# Side-chain swaps in a minibinder against a MOSC domain-containing protein

The target is a MOSC domain-containing protein from Pseudomonadota, and the sequence used here may cover just one of its domains.

Target sequence: MSGRLGGIARHDRPRGAVETLDHVSVSRELGVRGDLRGAIRPGKSGRRQVSLIEAESWQAALAALQLSADQWLPWHVRRANLLVEGIRLPREAGKVIAIGSTLRIETTCECDPCSRMDEILPGLKLALMLDWRGGVLGRVLTDGEIAIGDEVRIEE

The site consists mostly of loops and is rich in positive charge, with Arg15, Arg37, Arg41, Lys44, Arg47, Arg48 and Arg79 among its residues. It also includes the stretch from Glu110 to Asp118, which mixes cysteines with polar and charged side chains, and the helical residues Lys125 and Met129.

The binder is a 91-residue minibinder that meets this site mainly through helix 4, helix 6 and its C-terminal tail.

Starting sequence: MDFDEFLEKYNLTPEEFIKKMIEYAKDKFPSFDVKKFRKETDDMDEEDKFEALISFIDKRASEEEIGKMGKDVFGADPKEFLDWKLDIQDI

The two are predicted to dock like this:
Amino acid sequence: MSGRLGGIARHDRPRGAVETLDHVSVSRELGVRGDLRGAIRPGKSGRRQVSLIEAESWQAALAALQLSADQWLPWHVRRANLLVEGIRLPREAGKVIAIGSTLRIETTCECDPCSRMDEILPGLKLALMLDWRGGVLGRVLTDGEIAIGDEVRIEE
Amino acid sequence: MDFDEFLEKYNLTPEEFIKKMIEYAKDKFPSFDVKKFRKETDDMDEEDKFEALISFIDKRASEEEIGKMGKDVFGADPKEFLDWKLDIQDI
């Protein structure tokens, strides 16, 4: 089963503005280039180096809040790095997500939504808590250059 | 302010900080299993342990309750503690 990379985003300050990109370098040292959490501080695990969210999960969270199409919020409001489409990400640590030819990301844990989501839209935090809708965290195993449209798959 | 800067400001060791957070969670949340938490986080550093613990608490407490926790447990200003928490989580 494979999916597609539907979006790339980063921000360079805590709670700072989110920038979306068409392509980016991703590395073990720097994560998604330019992203605040991408560079792993000395002695730290990098458990939260990269965040991924399913388009279907974002849509399900918004649908749970009864938002119509004209009330749509873009996925990067979640402040995740990578949007994946048409694939279910592992809900467990230690699995490998492959994007494009070389990028490999090991899953670490659920990306739990925080109370900032309710500041954006009342009820959004709760809507994102079900079934890891808030996303999956990981760290980079193998560097890669990625672009929107790249294949996404789970390696067995 | 990062995790280490907070600890310096409030004169806490990483171990002391985590111990206080665990005792708070044990006291406040019947569903918090200290033994399971310690087993699951055995390989984590204290900052990672904090992130796991605050994620558990954030699912079960309001912002007001979390601000009060910062004051009751550490003597921190409730608003400052909440802002720090959000900066650390950044999600």

All structures and outcomes are computed rather than measured, with each effect judged by comparing predicted interfaces. Every trial is made from, and compared with, the best design so far, called the parent.

## Trial 1: A61E

The swap A61E, in the loop after binder helix 4, is predicted to be harmless. Ala61 only grazes target Lys125, and glutamate does the same, forming no salt bridge despite its complementary charge. Binder Asp58 gains a contact with target Cys114, but the parent stays.

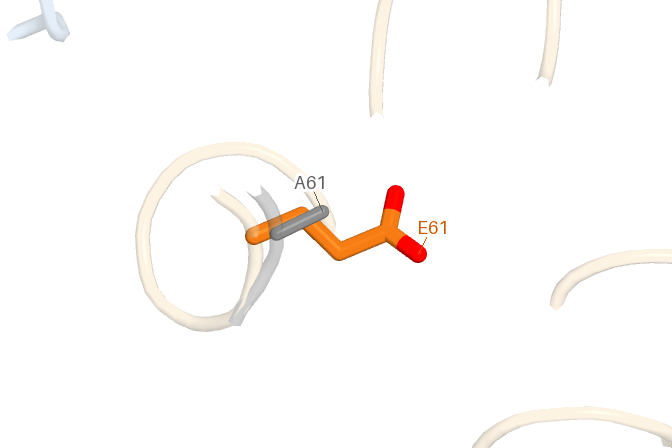
Close-up of A61E, with the old side chain in gray and the new one in orange; target residues, blue in the close-ups, are too distant to appear here. Here and below, any dashes link polar atoms that lie close in one sampled model; a bond that most other predictions lack is treated as absent in the text.

## Trial 2: D2L

Near the binder's N-terminus, D2L is expected to leave affinity about the same. Asp2 lies at the fringe of target Arg41, while leucine has no lasting contact with the target. There seems to be little to lose here, and the swap is not kept.

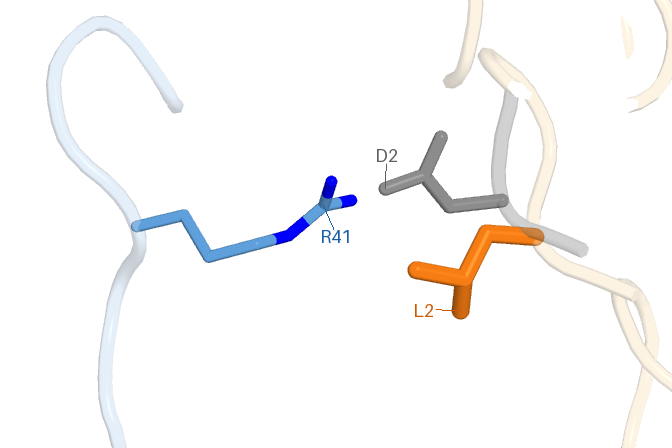
The binder swap D2L, shown with target Arg41.

## Trial 3: E47Y

E47Y, in binder helix 4, is predicted to diminish binding. Glu47 forms salt bridges with target Arg41 and Lys44, whereas tyrosine merely brushes Arg37 and Lys44. Elsewhere, binder Asp87 gains a salt bridge to target Arg116, and binder Ser55 loses its packing against target Asp112. The likely cost is the removal of a negative charge facing a basic loop, and Glu47 is retained.

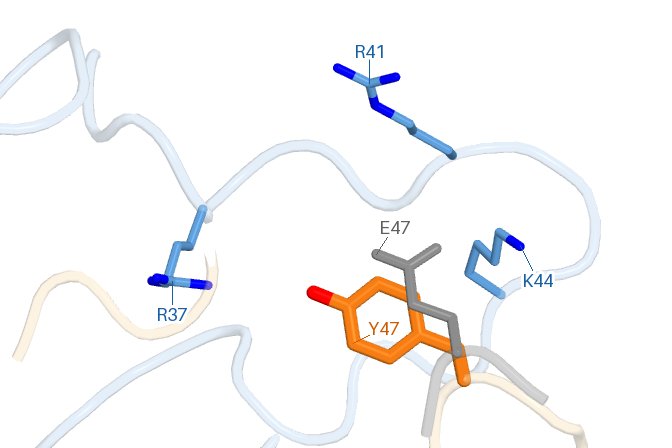
Close-up of E47Y with target Arg37, Arg41 and Lys44.

## Trial 4: D4E

No appreciable change in binding is predicted for D4E, in binder helix 1. Asp4 scarcely reaches target Arg41 and Lys44, and the longer glutamate forms salt bridges with both. Binder Asp48 also gains a salt bridge and a backbone hydrogen bond with target Arg47. The added pairs may be too exposed to water to contribute much, and the parent is unchanged.

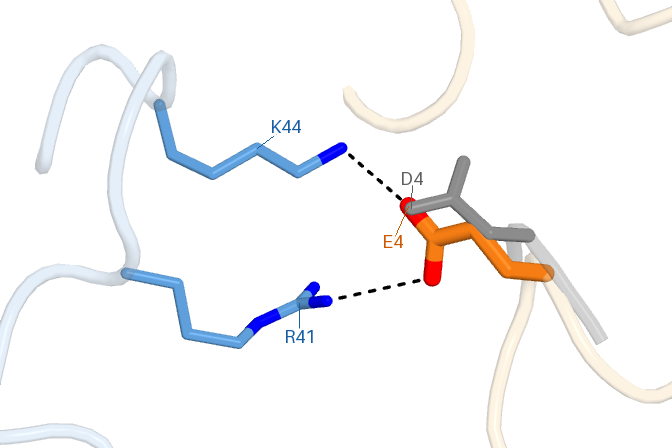
D4E, drawn alongside target Arg41 and Lys44.

## Trial 5: D48M/L86F

Together, D48M in binder helix 4 and L86F in helix 6 are predicted to destabilize the complex. In the parent, Asp48 hydrogen-bonds to target Ser45 and rests against Arg47, while Leu86 lies against target Cys114. The variant cannot be placed reliably on the target, so its contacts offer no explanation, and neither swap can be blamed alone. Both are dropped.

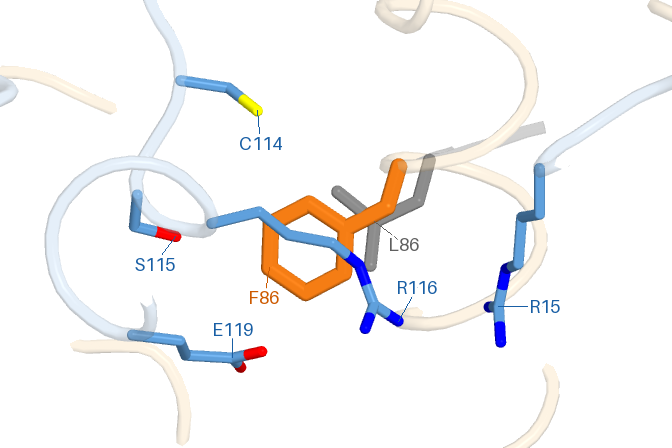
The L86F swap with target Arg15, Cys114, Ser115, Arg116 and Glu119.

## Trial 6: P30S

P30S, in a binder loop, is predicted to boost binding. Neither proline nor serine keeps any contact with the target. The interface changes elsewhere: binder Asp87 gains a salt bridge to target Arg116, binder Ile91 settles against target Arg79, and binder Ser55 loses its packing with target Asp112. Replacing a rigid proline may let the helices adjust, though the contacts do not establish a cause. This variant becomes the parent.

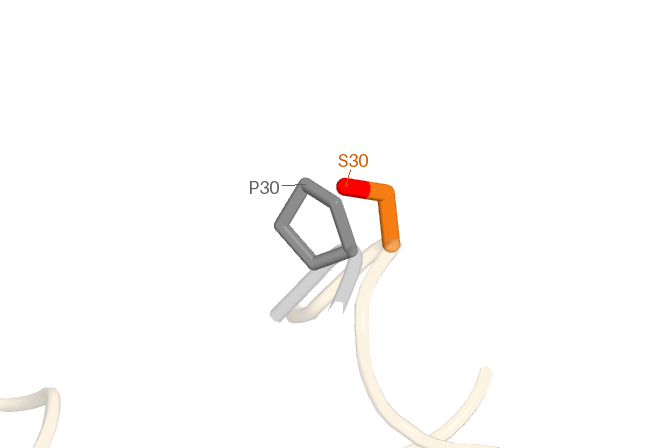
Close-up of P30S, with no target residue near enough to be drawn.

## Trial 7: D4Y

The D4Y variant is expected to be a weaker binder. In the current parent, Asp4 of helix 1 forms salt bridges with target Arg41 and Lys44. Tyrosine makes no persistent contact, and binder Ile91 also loses its packing against target Arg79. Since glutamate is tolerated here, the position appears to prefer an acid of either length. Asp4 stays.

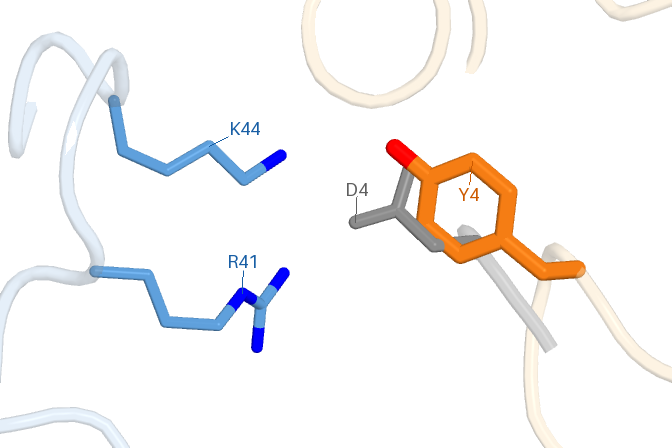
D4Y, shown with target Arg41 and Lys44.

## Trial 8: I91Y

At the binder's C-terminus, I91Y is predicted to be harmless. Ile91 lies against target Arg79 and Cys111 and has a backbone hydrogen bond with Arg78. Tyrosine keeps that bond, spreads across target Arg37, Ser51, Cys111 and Leu137, and adds a main-chain hydrogen bond with Cys114. The site seems to have room for a ring without rewarding it, so Ile91 remains.

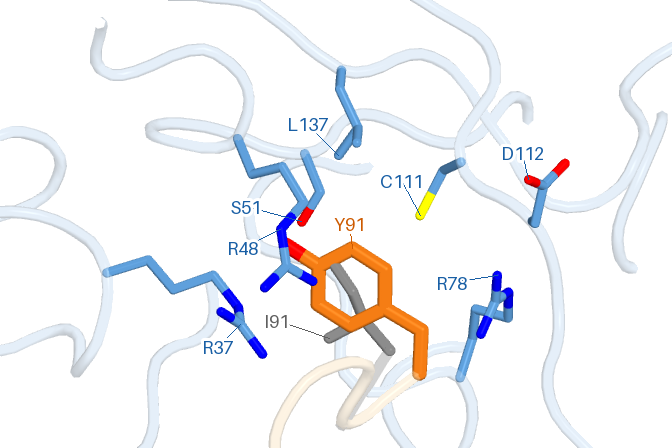
I91Y among target residues including Arg37, Ser51, Arg78, Cys111 and Leu137.

## Trial 9: E51H

E51H, in binder helix 4, is expected to enhance affinity. Glu51 forms a salt bridge with target Arg47 and leans on Arg48, and histidine keeps only the Arg48 contact. The binder's tail also shifts: Asp90 gains a backbone hydrogen bond with target Arg37, Ile91 trades target Arg79 for Asp112, and Gln89 loses its packing with target Cys114. A flat ring may suit the flat guanidinium group of Arg48 better than a carboxylate does here. The swap is carried forward.

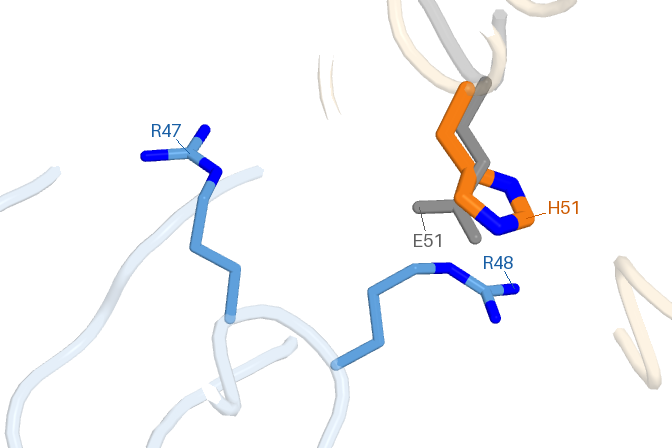
Close-up of E51H with target Arg47 and Arg48.

## Trial 10: H51F

At the same position, H51F is predicted to leave binding essentially unchanged. Phenylalanine sits against target Arg48 as histidine does, and binder Asp2 gains a contact with target Arg41. The tie suggests that ring shape matters more than histidine's polar nitrogens. The parent keeps His51.

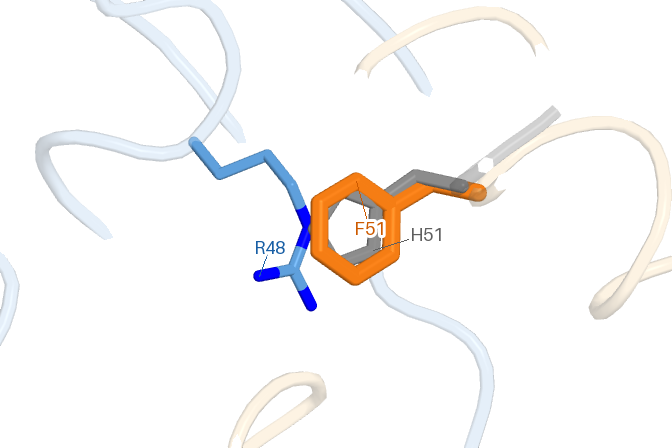
H51F, drawn beside target Arg48.

## Trial 11: L86D/I88M

The paired swaps L86D/I88M, both in binder helix 6, are predicted to stabilize the complex. Leu86 contacts target Cys114 and Arg116. Aspartate preserves those contacts, reaches Ser115 and accepts a hydrogen bond from its backbone. Met88 keeps the backbone hydrogen bond that Ile88 makes with target Arg48.

Elsewhere, binder Asp58 gains a salt bridge to target Lys125, and binder Asp83 a backbone hydrogen bond with target Arg116. Contacts with target His11 and Pro14 are lost, and binder Glu63 moves near the like-charged target Asp118. Aspartate is well suited to capping backbone amides at the start of a helix, which may explain the gain, but neither swap is tested alone. Both enter the parent.

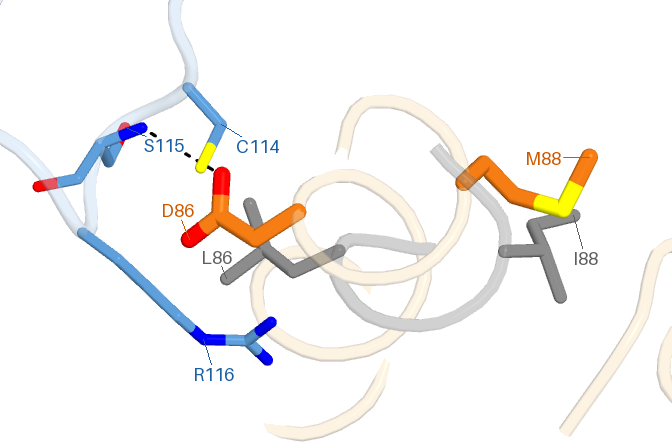
L86D/I88M, shown with target Cys114, Ser115 and Arg116.

## Trial 12: D48E/I91M

D48E/I91M, which alters binder helix 4 and the tail, is expected to reduce affinity. Glu48 keeps aspartate's contacts with target Ser45 and Arg47. Met91 retains isoleucine's packing and adds target Ser51, along with backbone hydrogen bonds to Arg78 and Cys114.

Binder Asp45 gains a salt bridge to target Lys44 as binder Asp4 loses its own. Binder Asp90 regains target His11, but the backbone hydrogen bonds of Met88 and Asp90 with target Arg48 and Arg37 disappear. These losses may outweigh the gains, though they cannot be assigned to either swap. Neither is kept.

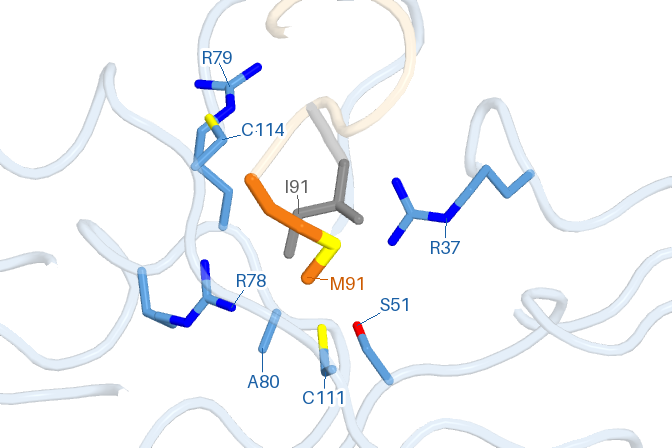
I91M, with the parent superimposed on the new pose, among target residues including Ser51, Arg78, Arg79, Cys111 and Cys114.

## Trial 13: E47Q/D48E

In binder helix 4, E47Q/D48E is predicted to diminish binding sharply. Gln47 loses glutamate's salt bridges with target Arg41 and Lys44 and only skims Arg41, while Glu48 again holds target Ser45 and Arg47. Other losses include binder Asp4's bridge to target Lys44 and binder Met88's backbone bond with target Arg48. Read alongside E47Y, the result points to the charge at position 47, although D48E may share the blame. The parent stands.

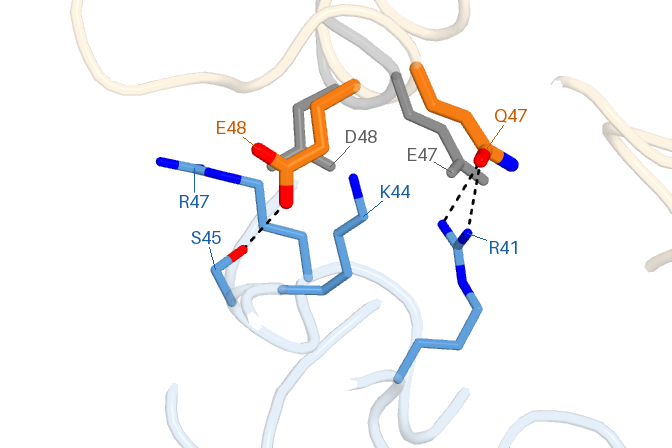
Close-up of E47Q/D48E with target Arg41, Lys44, Ser45 and Arg47.

## Trial 14: D2L

Repeated on the current parent, D2L is again predicted to be harmless. This time binder Asp2 has a salt bridge with target Arg41, which leucine gives up without replacing. That bridge seems dispensable, perhaps because binder Asp4 and Glu47 engage the same arginine. The swap is not adopted.

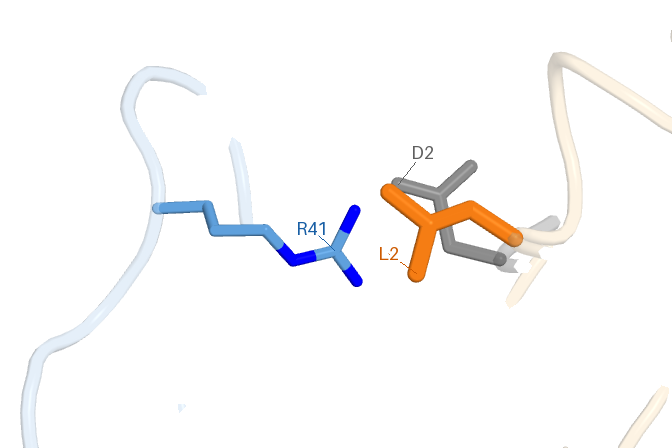
D2L, drawn with target Arg41.

## Trial 15: M44F

M44F, in the loop before binder helix 4, is expected to have little effect on affinity. Met44 makes only glancing contact with target Arg47, whereas phenylalanine rests against it. The closer contact brings no evident benefit, and Met44 stays.

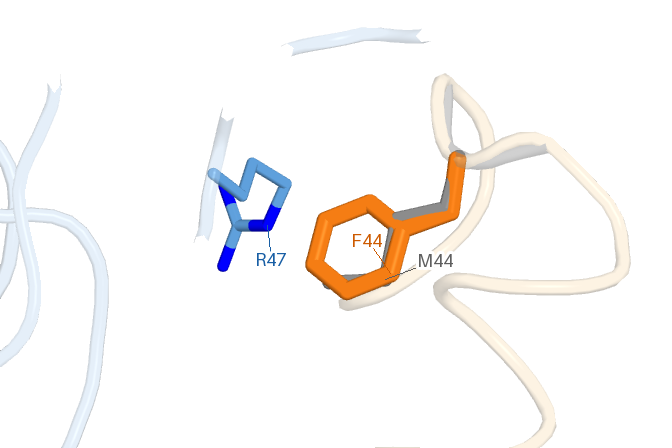
M44F, shown beside target Arg47.

## The final design: P30S/E51H/L86D/I88M

The best design overall comes from trial 11 and is expected to be a far stronger binder than the starting design. Its interface is predicted with confidence.

Final sequence: MDFDEFLEKYNLTPEEFIKKMIEYAKDKFSSFDVKKFRKETDDMDEEDKFHALISFIDKRASEEEIGKMGKDVFGADPKEFLDWKDDMQDI

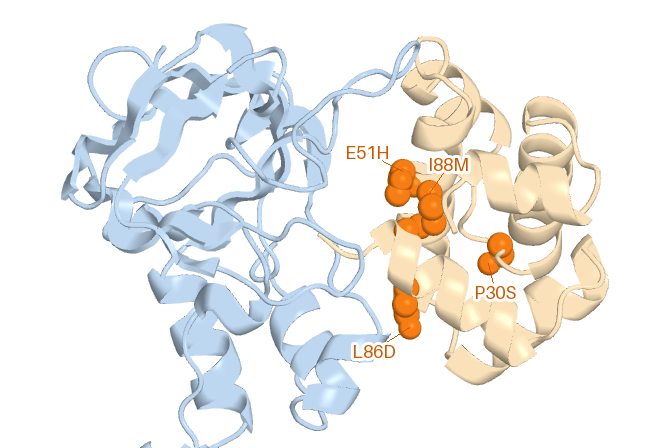
The whole final complex, with the target in pale blue, the binder in pale orange and the side chains that differ from the start as orange spheres.

## What this target wants from a binder

The predictions favor acidic side chains facing target Arg41 and Lys44, supplied by binder Glu47 and by aspartate or glutamate at position 4. At binder position 51 they prefer a ring, histidine or phenylalanine, against target Arg48. They also favor Asp86 beside target Ser115 in combination with Met88, and serine over proline at position 30, outside the interface.

Other binder residues support the modelled interface but are not varied: Asp58 pairs with target Lys125, Lys59 with target Glu110 and Asp112, Asp87 with target Arg15 and Arg116, and Asp90 with target Arg79.

The predictions argue against removing the charge at position 47, placing tyrosine at position 4, or using D48M/L86F or D48E/I91M. Every variant that replaces Asp48 fares worse, although none isolates that swap. Extra contacts alone, as with Phe44 or Tyr91, bring no predicted gain in binding.